# Shaping an antibody against a DUF3168 protein

The site addressed here, on a DUF3168 domain-containing protein from Pseudonocardiaceae, interleaves hydrophobic side chains with acidic ones. A binder must cover the former without stripping water from the latter and leaving their charges unpartnered. All structures and binding outcomes below were computational predictions, not measurements.

Target sequence: MNDSIDYARQVSQAVLDRLGDLSPPWQVLAVEEHVETAAPPPGLTMPNSLLVTIGGGDGSVQVYFSLDVPVDEATVATAGQIQDHAIEESVGAALPPCPGHRHPLSARLIDGVANWVCPHDATYHREPILPPD

Starting antibody Fv: VH: QVQLVQSGPEVKKPGASVKVSCKASGYKFKNYIMSWVRQAPGQGLEWLGWINAFFGRINYAQKFQGRVTMTTDTSTSTASMELRSLRSDDTAVYYCARLVMTLLNYYVGLIIAAFDPWGQGTLVTVSS VL: DIQMTQSPVSLSASVGDRVTITCRASQSISKYLNWYQQKPGRAPKLLIYYADNLHTGGPSRFSGRGSETEFSLTISSLQPEDFATYYCQQTLSYPLTFGQGTKLEIK

Predicted complex (target, then binder):
């Protein structure tokens, strides 16, 4: 059994570390339990999530870490959310950079494990978002 | 191959408790959710709840809230379900089933979910 | 709770027949519906997921269709091994609920 708040913080920090030098640097500011009280999205997701607050300089953004899906699904989803914000704030930089290419890596599942992969050829580059247990 | 193998049949008296175990193999146990479903004789299927093996998070069907406890042991890849204060209408075959979920679109919350595979079932008989 | 109602409750058909089983939800469930096959004395097996996707290894004679509140499972050419009870299941919301089942008997 793993502490979900600690795990979500670990995932979010690992994503920020892999993105590299944002200016100003982003930090995980908070991870909190979140129970959706408005009409939730359709399907089984999102009624139970953690809310991760990430900030740098004079602003912050919030992303979700789902507690209602398998852990590596949640990891991929959170990584994608953080990535989307980082690319938007960096005027379209390739974050995280795909080695040897001009495009970013994509968060995906490879054999049920969350990875950063080359979107054009996962055999060209893949790396776990978190180290294996 | 993915397999779920359950403990053997149980005969219990009203008021007792029963614990059914489910041993998983062929996949990364802690990375999936395990559900429990029962089927009374000649009846349909009824969902009891699920447990997230990685975080230990639990979702019990409201009908069983307070009477059911679900646990996992990741070192043995085993899920267990305990049903307390048994009544004669708890007589059923109890199944564990792996809940497979795929997140197709985070932003709209599109998840495909299904039970695959199921254990062979454990008959629990409650009689005086 | 979302109630799932199947029809017919049972039916008999001959090998080679085209068979259709229906499932109605008490409210819209989009395409969040699965079909399971259960043979006597056996655990259910996943057959169709997300209304119309055949599970890996399932026979191509099985197909699903529908959305919102009305769904069907069709067997295009019934085989002797298709004798079973078929259950639909919604996955839109908790508690997860099943139809009462349709028992298919081969003549």
């Amino acid at each position: 059994m793993n502490d979900s708040i600690d795990y979500a913080r670990q995932v979010s920090q690992a994503v920020l570390d892999r993105l590299g030098d944002l200016s100003p640097p982003w930090q995980v500011l908070a991870v909190e339990e979140h129970v959706e009280t408005a009409a939730p999205p359709p399907g089984l997701t999102m009624p139970n999530s953690l809310l991760v607050t990430i900030g740098g300089g004079d602003g912050s953004v919030q992303v979700y870490f789902s507690l209602d899906v398998p852990v590596d699904e949640a990891t991929v989803a959170t990584a994608g959310q953080i990535q989307d914000h980082a690319i938007e704030e960096s005027v379209g930089a390739a974050l995280p950079p795909c080695p040897g290419h001009r495009h970013p890596l994509s968060a995906r599942l490879i054999d049920g494990v969350a990875n950063w992969v080359c979107p054009h050829d996962a055999t060209y580059h893949r790396e776990p978002i978190l180290p294996p247990d | 191959q993915v397999q779920l193998v359950q403990s053997g049949p149980e005969v219990k008296k009203p008021g007792a408790s029963v614990k059914v175990s489910c041993k998983a193999s062929g996949y990364k146990f802690k990375n999936y959710i395990m559900s429990w479903v029962r089927q009374a004789p000649g009846q349909g299927l009824e969902w009891l709840g699920w447990i997230n093996a990685f975080f230990g998070r639990i979702n019990y069907a409201q009908k069983f809230q307070g009477r059911v406890t679900m646990t996992t042991d990741t070192s043995t890849s085993t899920a267990s379900m305990e049903l307390r204060s048994l009544r004669s209408d708890d007589t059923a075959v109890y199944y564990c089933a792996r809940l497979v979920m795929t997140l197709l679109n985070y932003y709209v919350g599109l998840i495909i979910a299904a039970f695959d595979p199921w254990g062979q079932g454990t008959l629990v008989t409650v009689s005086s | 709770d979302i109630q799932m109602t199947q029809s017919p409750v049972s039916l008999s058909a001959s090998v080679g027949d085209r068979v259709t089983i229906t499932c109605r939800a008490s409210q819209s469930i989009s395409k969040y519906l699965n079909w399971y096959q259960q043979k006597p004395g056996r655990a259910p097996k996943l057959l169709i997921y997300y209304a119309d996707n055949l599970h890996t290894g399932g026979p191509s004679r099985f197909s699903g269709r529908g959305s919102e509140t009305e769904f069907s499972l069709t067997i295009s050419s019934l085989q002797p091994e298709d004798f079973a009870t078929y259950y639909c299941q919604q996955t839109l919301s908790y508690p997860l609920t099943f139809g009462q089942g349709t028992k298919l008997e081969i003549k």

The prefixes H: and L: mark the antibody's heavy and light chains, and unprefixed residues belong to the target. Numbering is sequential along each chain. Each variant was built on the current lead, the best design up to that point.

## The heavy-chain aromatics and their surroundings

H:K30H+H:F54Y was predicted to bind far worse than the starting design. H:K30 had formed a salt bridge with D133, while H:F54 had rested against N2, Y7 and V71 and hydrogen bonded to N2 through its backbone. The variant could not be placed reliably on the target. Histidine is mostly neutral and tyrosine adds a hydroxyl that is costly to bury, so either swap might have been responsible.

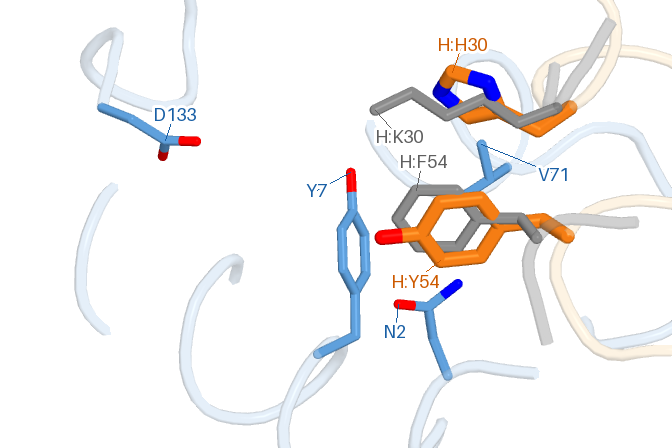
H:F54Y and H:K30H near N2, Y7, V71 and D133, with old side chains gray, new ones orange and target residues blue. These views use one predicted model apiece and draw its polar contacts as dashes; the text counts only contacts that most of the models share.

In terms of predicted binding, H:T102N+H:Y106L+L:S93P was far inferior to the starting design. H:Y106 had lain against Y64, A77 and Q81, whereas H:T102 only grazed E73 and L:S93 grazed L44. No dependable pose emerged. Losing the broad tyrosine ring was a plausible cause, although proline could also have distorted CDR-L3.

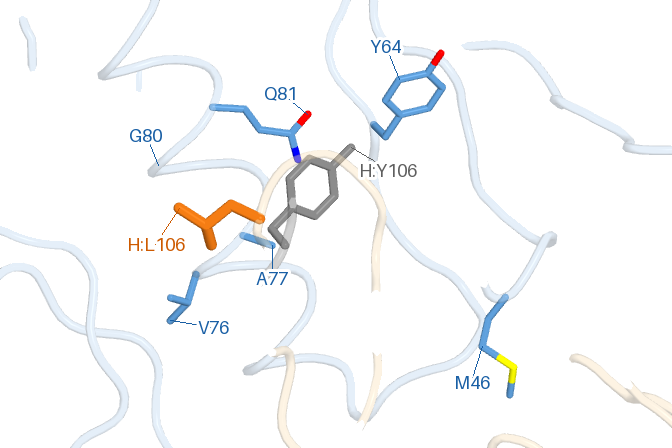
H:Y106L near Y64, A77, G80 and Q81.

Benchmarked against the starting design, H:N52D+H:F54D+L:T91G ranked far lower for computed binding. H:N52 had lightly touched L67 and V69, as L:T91 had L44, and the new complex was too uncertain to read. The swaps removed the H:F54 ring and brought carboxylates toward hydrophobic residues on an already acidic surface, which probably cost both packing and desolvation energy.

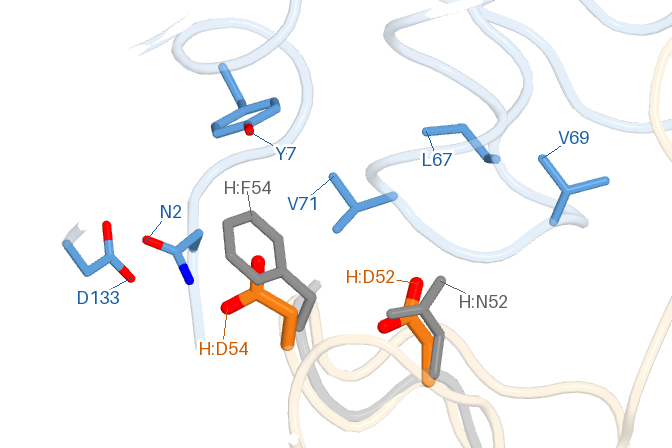
H:F54D and H:N52D, laid onto the earlier pose, near N2, Y7, L67, V69 and V71.

H:A53P+H:V100D improved predicted affinity and became the current lead. Neither position, in CDR-H2 and CDR-H3 respectively, held a steady target contact before or after. Elsewhere, L:Y32 and L:L92 gained contact with P42. A change in loop shape may have helped, but direct contacts did not explain the result or single out either swap.

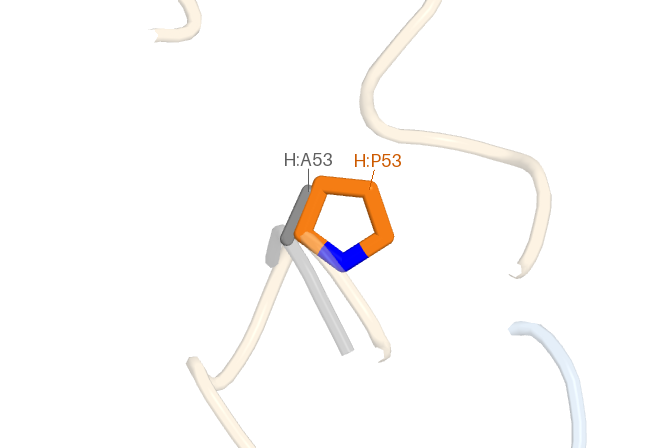
H:A53P, with no target residue close enough to be drawn.

## The target loops around L44 and V69

With H:N52V+H:T102D+L:Y94W, the complex was expected to form far less readily than with the current lead. In that lead, H:N52 hydrogen bonded to the V69 backbone, H:T102 brushed E73, and L:Y94 leaned on L44. The variant had no trustworthy pose, and each swap was suspect: valine's side chain cannot hydrogen bond, aspartate could repel E73, and tryptophan might crowd L44.

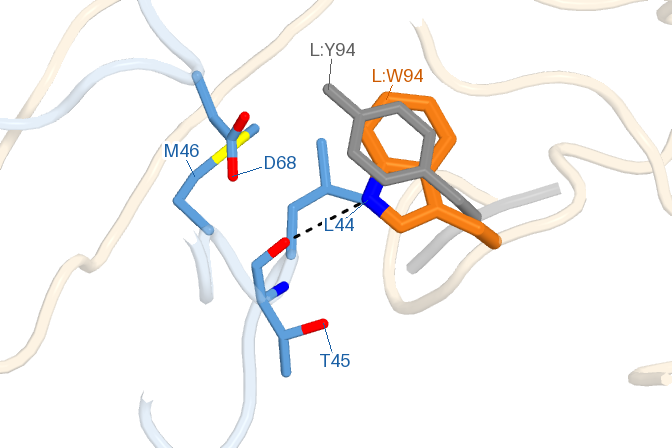
L:Y94W near L44, T45, M46 and D68.

The affinity of H:W50F+H:T102R was estimated to be lower than the current lead's. H:R102 turned a glancing contact with E73 into packing and a salt bridge. However, the smaller H:F50 lost tryptophan's contact with D68, and H:I33 came away from V69. An added charge pair apparently could not make up for the packing lost alongside it.

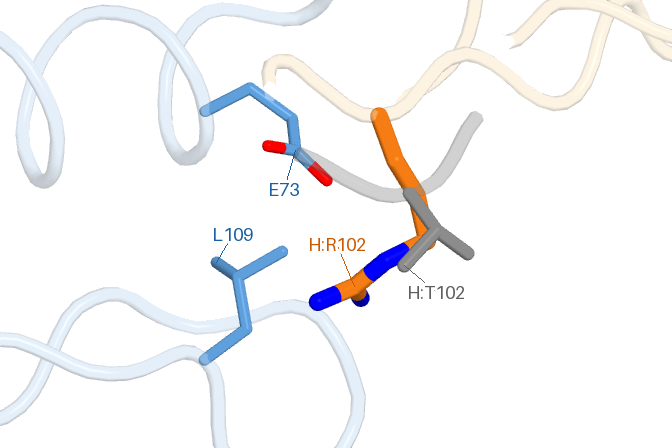
H:T102R near the target's E73 and L109.

Compared with the current lead, L:S93D+L:Y94N came out worse in predicted binding. L:S93 had skimmed L44 and L:Y94 had pressed against it, but neither replacement kept a steady target contact. Although H:Y107 gained contact with Q81, small polar side chains seemed a poor substitute for a ring covering leucine.

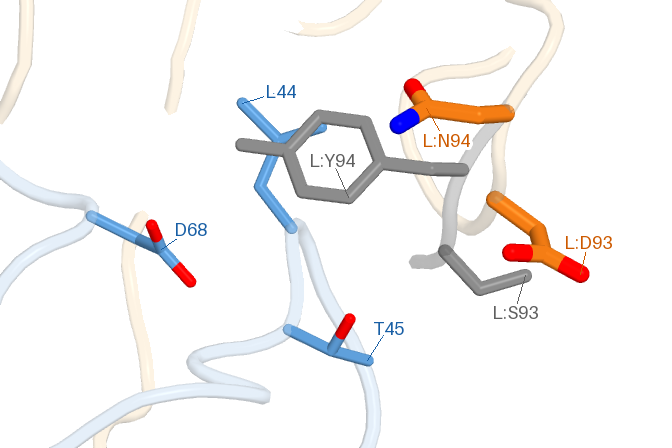
L:Y94N and L:S93D near L44, T45 and D68.

As a binder, H:M101H+L:L92V was modelled as inferior to the current lead. H:M101 had covered V69 and P70, whereas histidine met P70 and E73. L:L92 had sat against P42 and G43, whereas valine only brushed G43 and L44. The pose shifted: H:T102 reached G112, but H:W50 left D68, L:Y32 left P42, and the H:L103 backbone lost its hydrogen bond to E73. Flexible, nonpolar methionine may have suited V69 better, though the swaps were not tested separately.

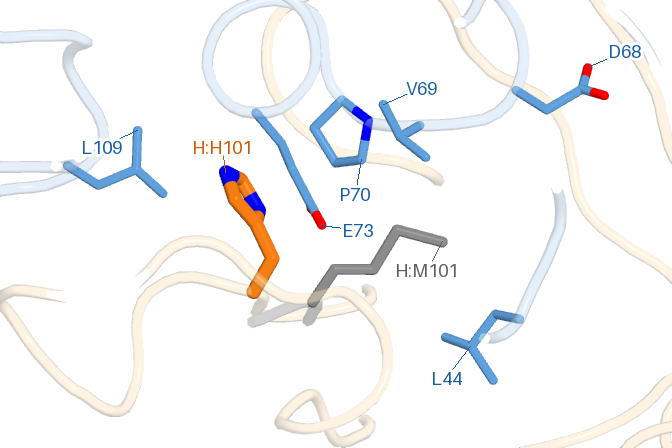
H:M101H near D68, V69, P70 and E73.

Set against the current lead, H:N52M+H:M101F ranked far lower for predicted binding. The swaps removed the amide that bonded to the V69 backbone and replaced the methionine over V69 and P70 with a rigid ring. That ring may have fitted poorly, but without a credible pose the cause remained uncertain.

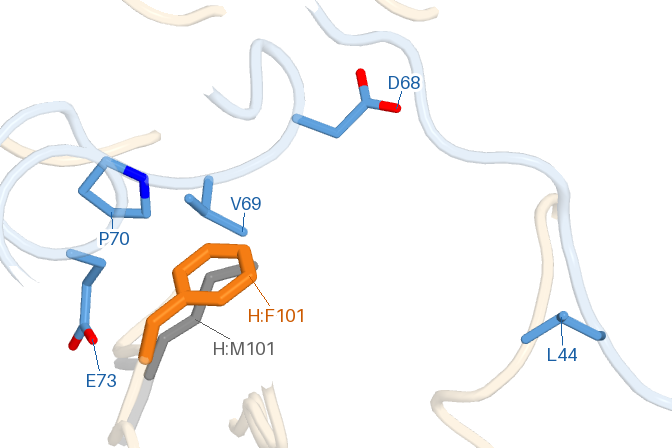
H:M101F near D68, V69, P70 and E73.

H:N52M+L:L92Y raised computed affinity and was carried forward. H:M52 gave up the hydrogen bond and only grazed L67 and V69, while L:Y92 kept contact with P42 but no longer packed against G43. Contacts of H:I33 with V69, H:W50 with D68 and H:R57 with N48 also disappeared, so the contacts did not explain the gain. Still, methionine was evidently tolerable at H:52, which cast suspicion on H:M101F, or its pairing with H:N52M, in the previous variant.

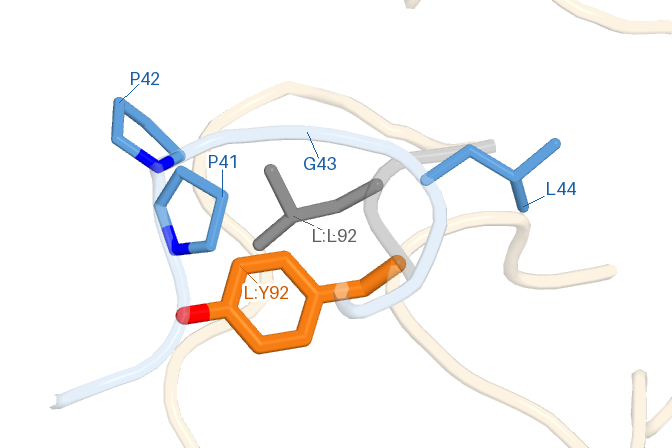
L:L92Y near P41, P42, G43 and L44.

## The acidic residues and the adjoining helix

Once the lead underwent H:N31V+H:G109R, its complex was predicted to form more readily, and both swaps were kept. H:N31 had touched V71 and hydrogen bonded to D72. Valine instead nestled against P70 and V71, while H:K28 picked up a salt bridge with D72. H:G109 had scarcely reached P42, but arginine formed a salt bridge with E36 and lay against Y64. Elsewhere, H:Y32 gained P70, H:M101 exchanged P70 for D68, and H:R57 lost a hydrogen bond to the L67 backbone. Both new side chains matched their neighbors chemically, so either could have contributed.

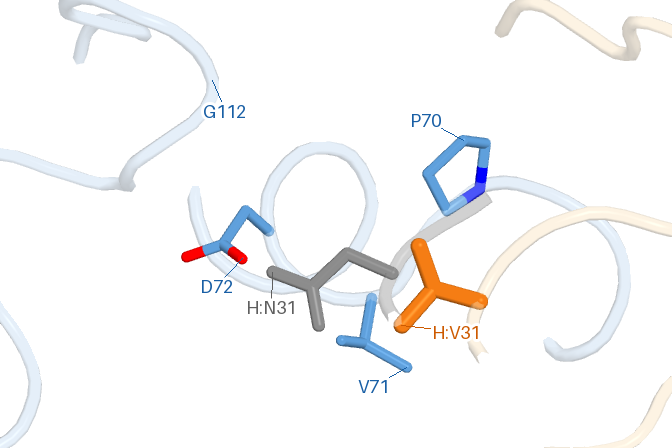
H:N31V near P70, V71, D72 and G112.

The estimated affinity of H:R57W+H:Y107N fell far below the current lead's. H:R57 had contacted L67 and formed a salt bridge with D68, and H:Y107 had hydrogen bonded to D84. No reliable binding geometry was found. Tryptophan lacks the charge and asparagine the reach, so both acids may have lost their partners.

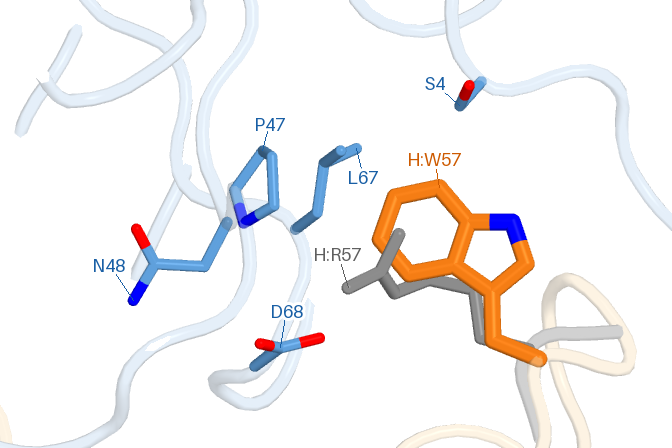
H:R57W, laid onto the earlier pose, near N48, L67 and D68.

Relative to the current lead, H:R57G+H:R109F was computed to bind far worse. Glycine held neither L67 nor D68, and phenylalanine settled on M46 in place of arginine's E36 and Y64. A new backbone hydrogen bond between H:V31 and V71 was apparently little compensation for the missing salt bridges.

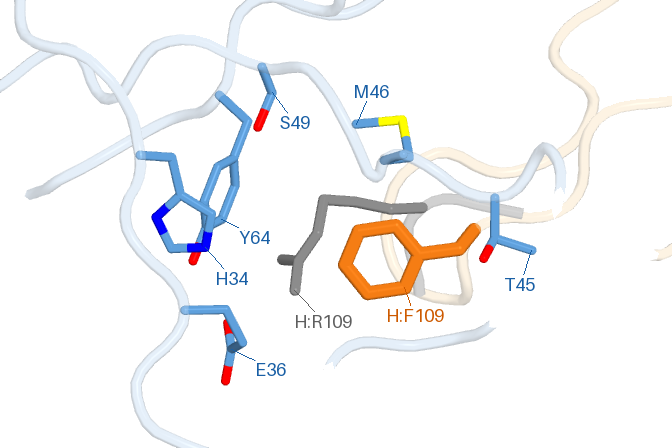
H:R109F near E36, M46 and Y64.

For predicted binding, H:L103F+H:A114W+L:Y92L was superior to the current lead and replaced it. H:L103 had contacted E73 and bonded to it through its backbone. Phenylalanine lacked that bond but spanned E73 and A77 along the helix. H:114 made no steady target contact either way, and the restored L:L92 brushed L44 and T45 where tyrosine had by then brushed G43 and L44. H:I33 regained V69, H:W50 regained D68, and H:V31 formed a backbone hydrogen bond with V71, while H:M101 lost L44 and D68. Wider helix coverage plausibly helped, but no swap was isolated.

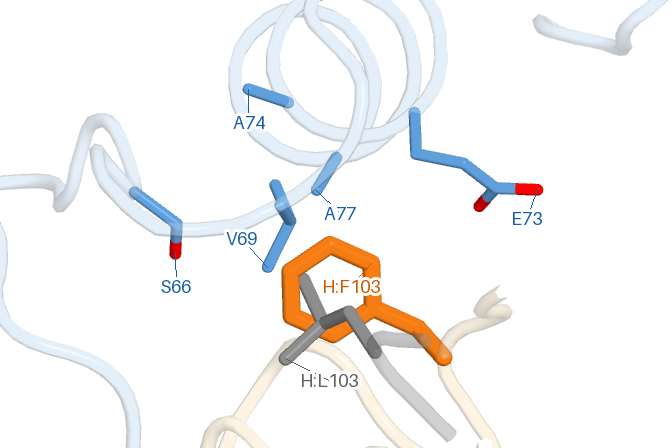
H:L103F near V69, E73, A74 and A77.

## The whole interface

That last variant was the best overall, predicted to bind far better than the start. It carried H:N31V+H:N52M+H:A53P+H:V100D+H:L103F+H:G109R+H:A114W.

Final sequence: VH: QVQLVQSGPEVKKPGASVKVSCKASGYKFKVYIMSWVRQAPGQGLEWLGWIMPFFGRINYAQKFQGRVTMTTDTSTSTASMELRSLRSDDTAVYYCARLDMTFLNYYVRLIIAWFDPWGQGTLVTVSS VL: DIQMTQSPVSLSASVGDRVTITCRASQSISKYLNWYQQKPGRAPKLLIYYADNLHTGGPSRFSGRGSETEFSLTISSLQPEDFATYYCQQTLSYPLTFGQGTKLEIK

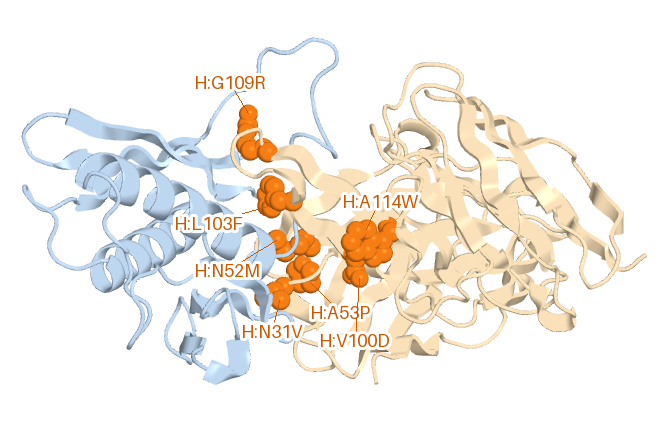
The final complex, with the target pale blue, the binder pale orange and side chains that differ from the start as orange spheres.

The predictions favored an interface carried mainly by the heavy chain, with nonpolar packing at its center. Aromatic H:F54 and H:F55 covered the target's N-terminal region, while H:V31, H:I33, H:M52, H:M101 and H:I111 gathered around V69 to V71. Rings at H:103 and H:106 lay along the helix, H:W50 met D68, and L:Y94 covered L44.

They also favored partners for the target's acids: positive charges at H:28, H:57 and H:109 for D72, D68 and E36, and hydroxyls at H:102 for E73 and at H:106 and H:107 for D84. Because swaps came in groups, the cautions remained inferences, but the predictions argued against removing those arginines, shrinking contacting aromatics, putting a ring at H:101, or adding carboxylates that face this acidic surface.